Designing an antibody Fv against ribosomal protein uL29

The target is bacterial uL29, a protein of the large ribosomal subunit. Its binding site is a helical surface where exposed phenylalanines lie among lysines and arginines. All structures and binding outcomes here are computed predictions, and none is a measurement.

Target sequence: MKAKELAELTTAEIEQKLRSLKEELFNLRFQKATGQLENPARIRQVRKDIARVKTVLRERELGIERRRKG

Starting design: VH: EVQLLESGGGLVQPGGSLRLSCAASGFTDDYVWLSWVRQAPGKGLEWVSAIFILFNKTYYADSVKGRFTISRDNSKNTLYLQMNSLRAEDTAVYYCAKQNMMEDGQVFWGQGTLVTVSS VL: DIQMTQSPSSLSASVGDRVTITCRASQSVDEELNWYQQKPGKAPKLLIYAASNLQSGVPSRFSGSGSGTDFTLTISSLQPEDFATYYCQQIVKVPFTFGQGTKVEIK

Predicted structure:
Amino acid sequence: MKAKELAELTTAEIEQKLRSLKEELFNLRFQKATGQLENPARIRQVRKDIARVKTVLRERELGIERRRKG
Amino acid sequence: EVQLLESGGGLVQPGGSLRLSCAASGFTDDYVWLSWVRQAPGKGLEWVSAIFILFNKTYYADSVKGRFTISRDNSKNTLYLQMNSLRAEDTAVYYCAKQNMMEDGQVFWGQGTLVTVSS
Amino acid sequence: DIQMTQSPSSLSASVGDRVTITCRASQSVDEELNWYQQKPGKAPKLLIYAASNLQSGVPSRFSGSGSGTDFTLTISSLQPEDFATYYCQQIVKVPFTFGQGTKVEIK
Repeated sequence: MKAKELAELTTAEIEQKLRSLKEELFNLRFQKATGQLENPARIRQVRKDIARVKTVLRERELGIERRRKG
Repeated sequence: EVQLLESGGGLVQPGGSLRLSCAASGFTDDYVWLSWVRQAPGKGLEWVSAIFILFNKTYYADSVKGRFTISRDNSKNTLYLQMNSLRAEDTAVYYCAKQNMMEDGQVFWGQGTLVTVSS
Repeated sequence: DIQMTQSPSSLSASVGDRVTITCRASQSVDEELNWYQQKPGKAPKLLIYAASNLQSGVPSRFSGSGSGTDFTLTISSLQPEDFATYYCQQIVKVPFTFGQGTKVEIK
């Protein structure tokens, strides 16, 4: 998932994406923990996507705070 | 705040049985491992057993498989470890631990309860 | 099972020293590795999660690095309260095994 794709989403859509990524991460980690995971690299990618989404959400929160103070 | 409180430790003879409890509070999601980890006197940490709460799936270390049973009472939010056919090498402090699978850094430990297996 | 091997088993160091502890896994654990501190008579305390992330409330002199099979815990300037035993744990696959521990003693 690229930052450009996130820039096109509303904050509500990004929050929904975050929930979906967290659910995927849980499923992958459980599959790996029990010996059932076929694509181990997906966990790393999902973690990176979660971090990217959290960064975008934080940037939008700070942008809103700056406008109210300005 | 997550709080874990173990109980049920004590002195038991080889071949005996004992049931440990871990009262859990302060957590609200099912995406967690609840585990028993033990530490023999002067030794390191040893993972013993775990249950994944959402699916009620249980797993055991080979050293205890067939002798120990992990279970949970959903209504009381309590984790149990039934220990049968106890041996001297099972002597340890037994810790209850919680690990979240959706949120990294969410690992919590109880204070431990001592089990002594001695004739 | 994934075996976790810590080195050294024990060490003595002076206040202010840089201390390095290593943990090696018998097969890849990606970044799914935790570091714990345990003081005598107490439960373990999480220091580092996911190999390199500092747990909230842990002093910044603690840091972690590595991925795959080789991991390092570093204390940049050892303090008297850092006298403890340190453990790594892989959380990638059951059984979630620990290293044997590293005892750090202050001279």

Antibody residues are marked HC (heavy chain) or LC (light chain) and numbered sequentially along each chain; unmarked residues belong to the target. At the start, the HC loops cover Phe26 and Phe30, while LC CDR3 lies against Ala33. Acidic residues from both chains pair with Lys22, Arg29, Lys32 and Arg47. Each design is compared with its parent, the best design so far.

Design 1. Mutating LC aspartate 30 to isoleucine appears neutral for predicted binding. This CDR1 aspartate forms a salt bridge with Lys32, whereas isoleucine rests against Pro40. A nonpolar contact may be making up for the lost charge pair. The parent is kept.

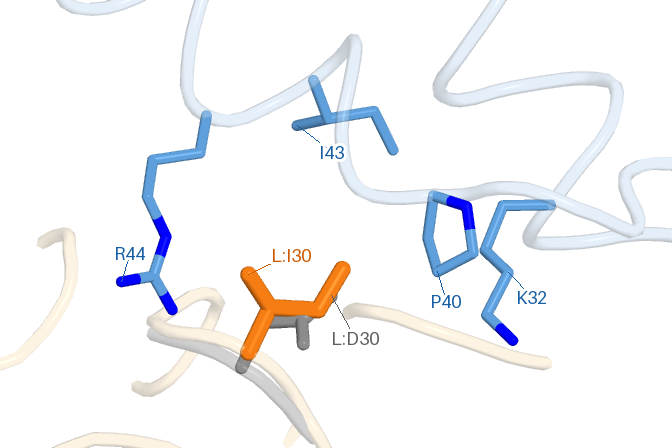
LC aspartate 30 (gray) to isoleucine (orange), with target residues Lys32, Pro40, Ile43 and Arg44 in blue. Here and below, any dashes link polar atoms that lie close in one sampled model; the description keeps to bonds found in a majority of the models.

Design 2. Changing LC valine 94 to phenylalanine does not alter the computed affinity. This CDR3 position hydrogen-bonds to Ala33 backbone to backbone, which either side chain allows. The ring adds packing against Ala33, while HC Met102 loses contact with Phe26. Valine stays.

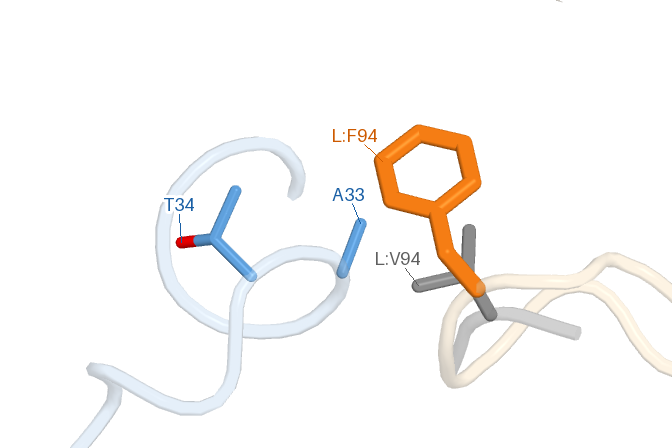
LC valine 94 to phenylalanine, beside target Ala33 and Thr34.

Design 3. With LC valine 92 mutated to serine, the modelled interaction benefits. The smaller, polar CDR3 residue keeps the backbone hydrogen bond to Ala33 but gives up valine's contact with Lys32. Meanwhile LC Asp30 settles against Lys32, HC Asp104 packs against Arg47, and HC Asn100 gains a backbone hydrogen bond to Arg29. The benefit may therefore be indirect, depending on how the surrounding loops sit. This design becomes the parent.

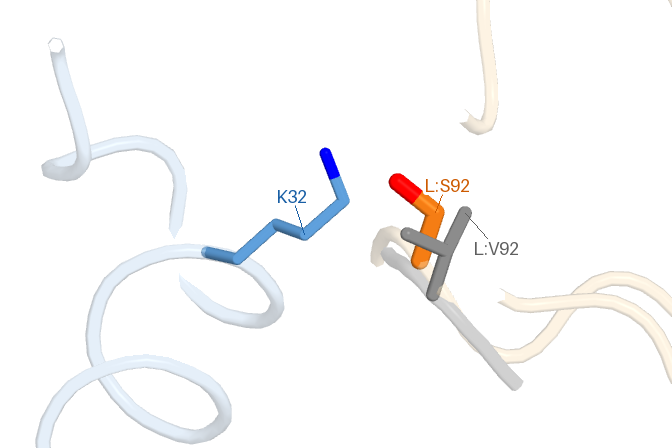
LC valine 92 to serine, with target Lys32.

Design 4. For HC methionine 102 to valine together with LC glutamate 32 to asparagine, binding is expected to fall sharply. In the parent, the CDR3 methionine lies across Lys22, Glu23 and Phe26, and the CDR1 glutamate forms salt bridges with Arg29 and Arg47. The variant has no reliable bound structure. Losing the charge is a plausible cause, but this design alone cannot separate the mutations, and it is dropped.

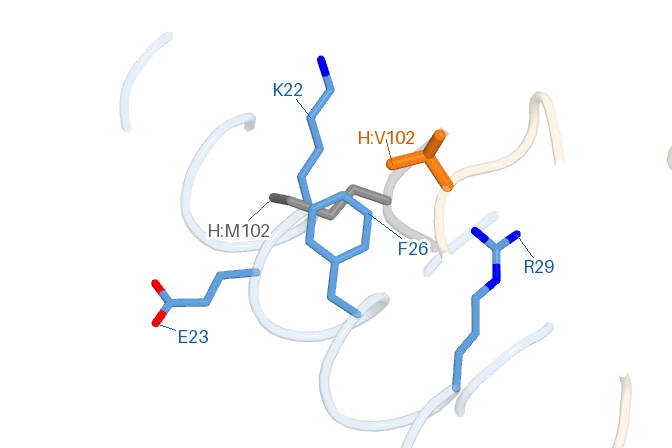
HC methionine 102 to valine, with target Lys22, Glu23, Phe26 and Arg29.

Design 5. Mutating HC tyrosine 31 to aspartate yields a much looser predicted binder. The CDR1 tyrosine leans on Phe26, and with aspartate there the antibody can no longer be placed with confidence. A short, charged side chain is costly to strip of water and probably makes a poor partner for an aromatic ring. The parent stands.

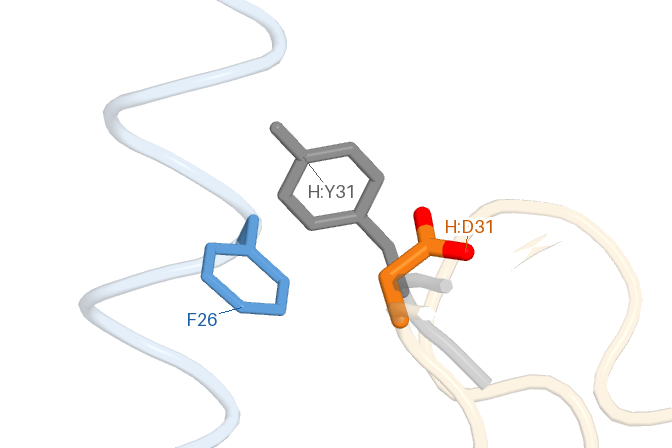
HC tyrosine 31 to aspartate, with target Phe26.

Design 6. The antibody bearing LC glutamate 31 to aspartate is predicted to engage the target about as tightly as the parent. Shortening this CDR1 acid moves its salt bridge from Arg44 to Arg47. Among other shifts, LC Glu32 gains a bridge to Lys32 and HC Glu103 loses one to Lys54. The basic surface seems to offer interchangeable partners here. The mutation is not retained.

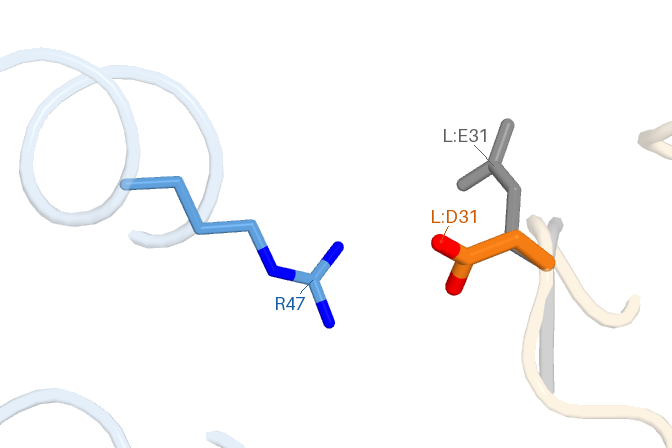
LC glutamate 31 to aspartate near target Arg47, with the parent laid onto the new pose.

Design 7. Combining HC asparagine 100 to glutamine with LC glutamate 32 to glycine appears to compromise predicted binding severely. The parent's CDR3 asparagine makes a backbone hydrogen bond to Arg29, and its glutamate pairs with Arg29 and Arg47, which glycine cannot do. No dependable complex emerges, so the parent remains. Suspicion falls on LC position 32, shared with design 4, although neither design isolates it.

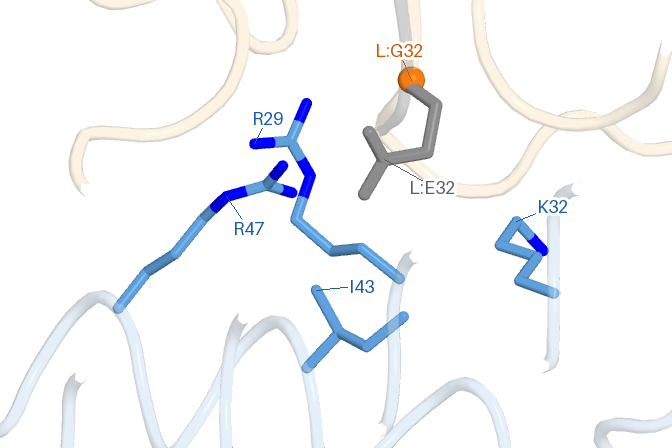
LC glutamate 32 to glycine, laid onto the parent's pose, with target Arg29, Lys32 and Arg47.

Design 8. Changing HC tyrosine 31 to proline and LC isoleucine 91 to proline leaves the computed affinity about the same. HC Pro31 still meets Phe26, although HC Phe52 and HC Phe55 lose touch with it. In LC CDR3, the isoleucine only grazes Arg29, and its replacement makes no lasting contact. Read alongside design 5, this suggests that HC position 31 needs nonpolar surface more than an aromatic ring. Neither proline is kept.

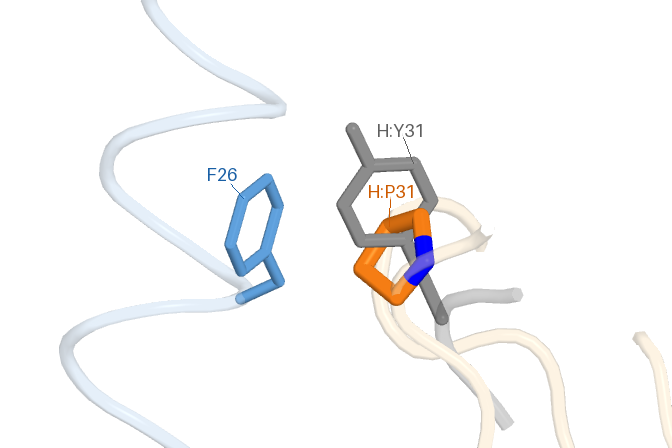
HC tyrosine 31 to proline, beside target Phe26.

Design 9. For HC methionine 101 to tryptophan, binding is expected to hold. The larger CDR3 residue preserves the packing against Phe26 and Arg29 and the backbone hydrogen bond to Arg29, and it also reaches Phe30 and Ala33. However, HC Asn100, HC Met102 and HC Asp104 lose contacts, perhaps offsetting the added surface. Methionine stays.

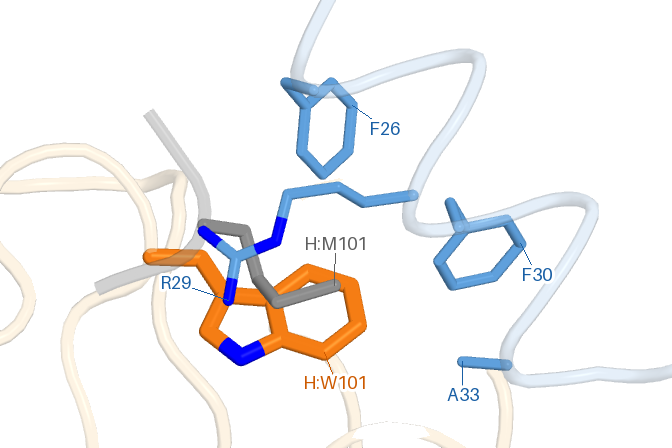
HC methionine 101 to tryptophan, among target Phe26, Arg29, Phe30 and Ala33.

Design 10. HC methionine 102 to valine, applied alone, yields a tighter predicted binder. Valine still touches Lys22 and Phe26 but exchanges Glu23 for Leu25, plausibly a better neighbour for a compact hydrophobic side chain. Elsewhere, HC Lys57 meets Phe30 and LC Glu32 bridges to Lys32, while the contacts gained in design 3 disappear. The result points to the LC mutation as the likely problem in design 4. This design becomes the parent.

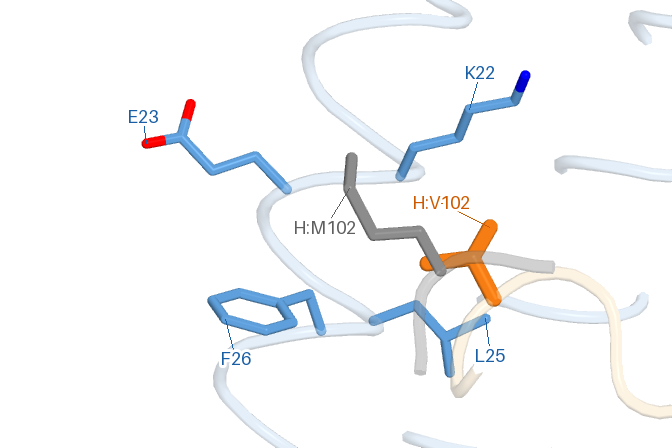
HC methionine 102 to valine, with target Lys22, Glu23, Leu25 and Phe26.

Design 11. With LC isoleucine 91 mutated to glutamine, the antibody is modelled to bind about as tightly as the parent. Both side chains merely brush Arg29, so the change in polarity probably has little to act on. The parent is unchanged.

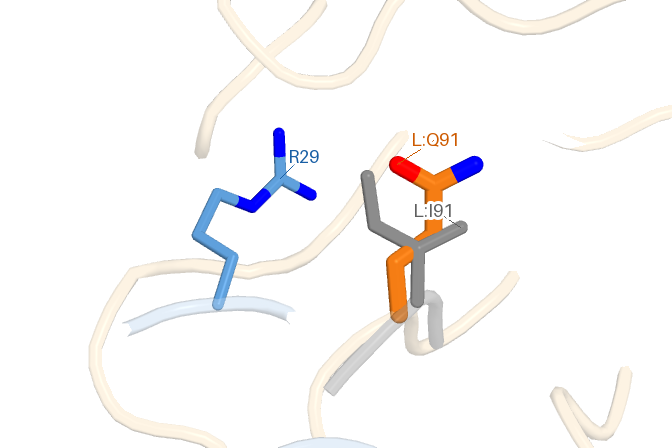
LC isoleucine 91 to glutamine, near target Arg29.

Design 12. Pairing HC phenylalanine 55 to tyrosine with LC lysine 93 to tryptophan appears neutral in the prediction. The CDR2 tyrosine stays on Phe26 and Phe30 and adds a hydrogen bond to Asn27. LC position 93, in CDR3, only skims the target with either residue, and neighbouring LC Ser92 loses its backbone bond to Ala33. The gain and loss may cancel. Neither mutation is carried forward.

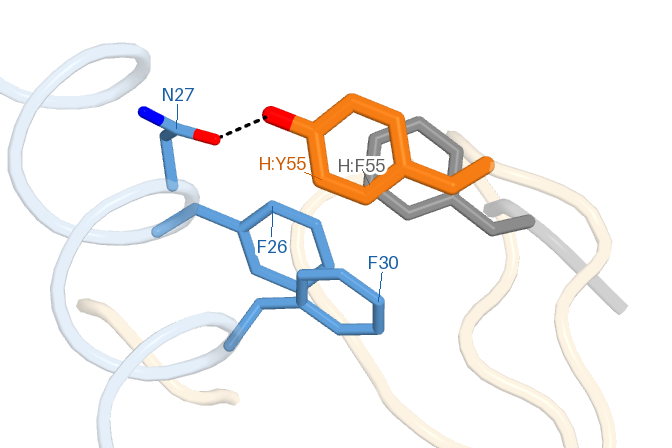
HC phenylalanine 55 to tyrosine, with target Phe26, Asn27 and Phe30.

Design 13. Changing HC leucine 54 to serine and HC methionine 101 to aspartate greatly decreases the computed affinity. In the parent, the CDR2 leucine covers Phe26 and the methionine lies along Arg29. The variant gives no trustworthy pose to inspect. Both mutations replace nonpolar bulk with a short polar group, which probably undermines packing, but their shares of the loss are unknown. The parent is kept.

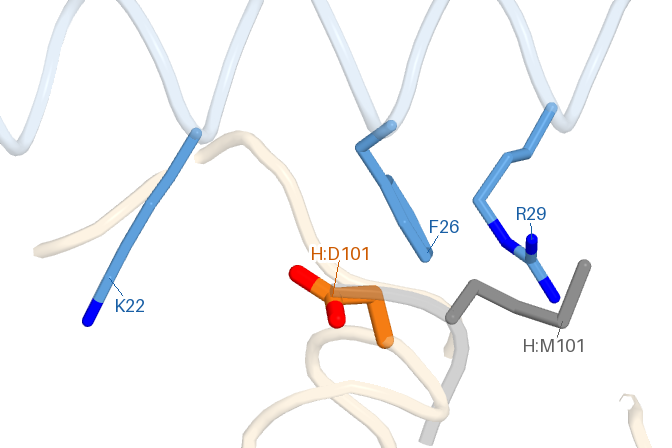
HC methionine 101 to aspartate, with target Lys22, Phe26 and Arg29.

Design 14. When LC serine 92 returns to valine, the modelled interaction is essentially unaffected. Valine regains its contact with Lys32 and keeps the backbone bond to Ala33. LC Glu31 picks up a salt bridge to Arg47 as LC Glu32 loses its own to Lys32. Serine's advantage in design 3 thus seems to depend on context, since it is not evident with HC Val102 present. Serine stays.

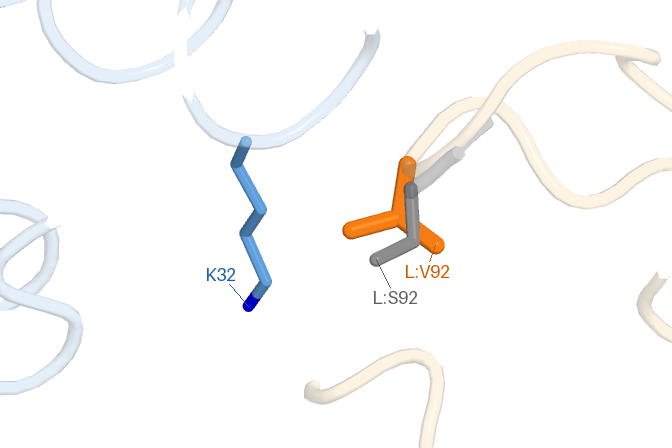
LC serine 92 to valine, with target Lys32.

Design 15. For HC phenylalanine 52 to tyrosine plus HC aspartate 104 to glutamate, binding is expected to stay level. The CDR2 ring still sits against Phe26 and Phe30, and the longer CDR3 acid still pairs with Arg29 and Arg47. Each mutation conserves the chemistry of its contacts, which likely explains the tolerance. The parent stands.

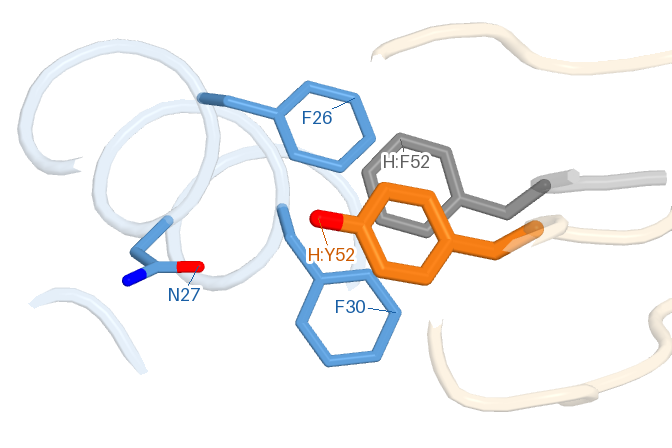
HC phenylalanine 52 to tyrosine, with target Phe26, Asn27 and Phe30.

Design 16. Mutating LC glutamate 32 to glutamine yields a far looser predicted binder. The parent's glutamate forms salt bridges with Arg29, Lys32 and Arg47, and the variant cannot be positioned reliably. Glutamine has nearly the same shape but no charge, so this is the clearest evidence that the basic cluster needs an acid here. That inference also fits the asparagine and glycine of designs 4 and 7. Glutamate is retained.

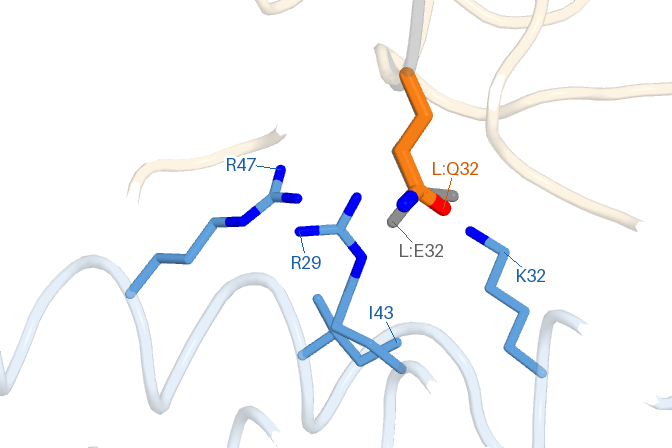
LC glutamate 32 to glutamine, laid onto the parent's pose, with target Arg29, Lys32 and Arg47.

Design 17. Combining HC methionine 101 to glutamate with HC aspartate 104 to tryptophan appears to weaken predicted binding. HC Glu101 touches Phe26 and Arg29 and forms a salt bridge with the latter, but lacks methionine's backbone hydrogen bond. HC Trp104 rests against Arg47 and forfeits aspartate's bridges to Arg29 and Arg47. The new charge pair apparently fails to repay these losses, though either mutation could be responsible. Both are discarded.

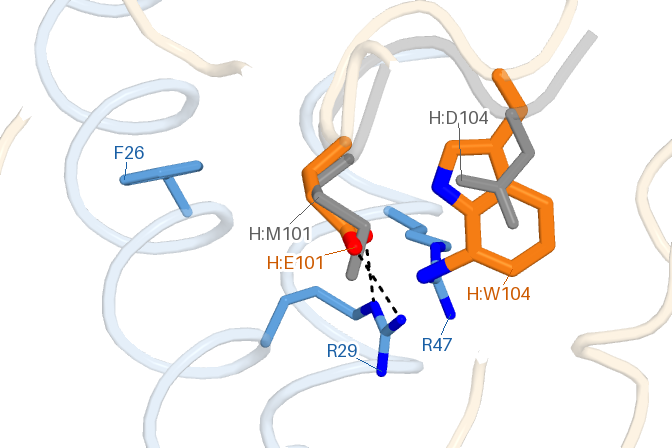
HC methionine 101 to glutamate and HC aspartate 104 to tryptophan, with target Phe26, Arg29 and Arg47.

Design 18. The antibody bearing HC tyrosine 31 to leucine and HC phenylalanine 55 to asparagine is predicted to engage the target more tightly than the parent. Leucine keeps tyrosine's contacts with Lys22, Glu23 and Phe26 and adds Arg19, which also gains a salt bridge from HC Asp30. Asparagine largely withdraws from Phe26 and Phe30, while HC Tyr59 comes into contact with Phe30. HC Val102 loses Phe26, and LC Ser92 its bond to Ala33. A closer fit of HC CDR1 may explain the gain, but neither mutation is tested alone. Both are carried forward.

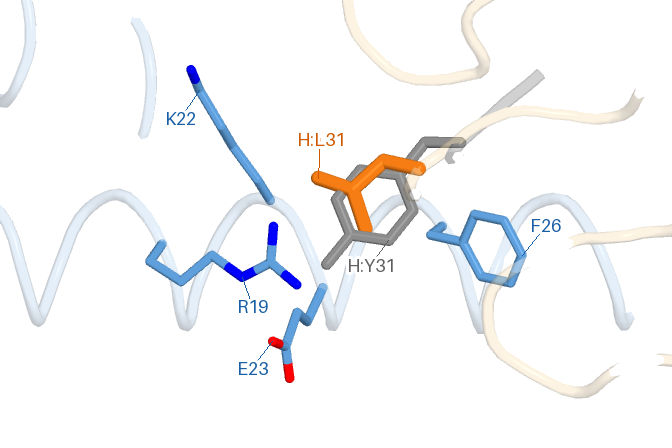
HC tyrosine 31 to leucine, with target Arg19, Lys22, Glu23 and Phe26.

Design 18 is the best overall, combining HC Leu31, HC Asn55, HC Val102 and LC Ser92. Its interface is modelled with confidence, and it is predicted to bind far better than the starting design.

Final design: VH: EVQLLESGGGLVQPGGSLRLSCAASGFTDDLVWLSWVRQAPGKGLEWVSAIFILNNKTYYADSVKGRFTISRDNSKNTLYLQMNSLRAEDTAVYYCAKQNMVEDGQVFWGQGTLVTVSS VL: DIQMTQSPSSLSASVGDRVTITCRASQSVDEELNWYQQKPGKAPKLLIYAASNLQSGVPSRFSGSGSGTDFTLTISSLQPEDFATYYCQQISKVPFTFGQGTKVEIK

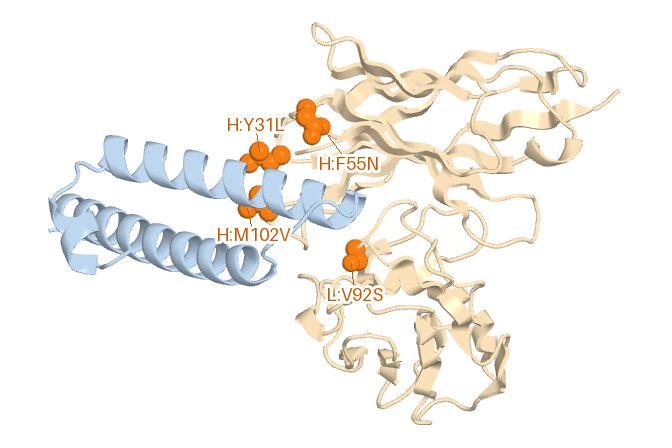
The final complex, with the target pale blue, the antibody pale orange and the side chains that differ from the start as orange spheres.

Against this target, the predictions favor a binder that brings acids to the basic cluster and nonpolar side chains to the exposed phenylalanines. The clearest preference is for glutamate at LC 32, facing Arg29, Lys32 and Arg47, supported by aspartate or glutamate at HC 104. Around Phe26 and Phe30, they favor nonpolar surface such as leucine at HC 31 and a compact valine at HC 102. Phenylalanine or tyrosine serves at HC 52, and methionine or tryptophan at HC 101. LC 94 holds Ala33 through its backbone, while LC 91 and LC 93 tolerate the substitutions tried.

The changes to avoid, by these predictions, are neutralizing LC Glu32 and placing aspartate at HC 31. Making HC 54 and HC 101 polar or removing the acid at HC 104 also looks risky, though that evidence comes only from paired mutations. Extra aromatic bulk brings no predicted gain where it is tried, so matching the local chemistry appears more useful than enlarging side chains.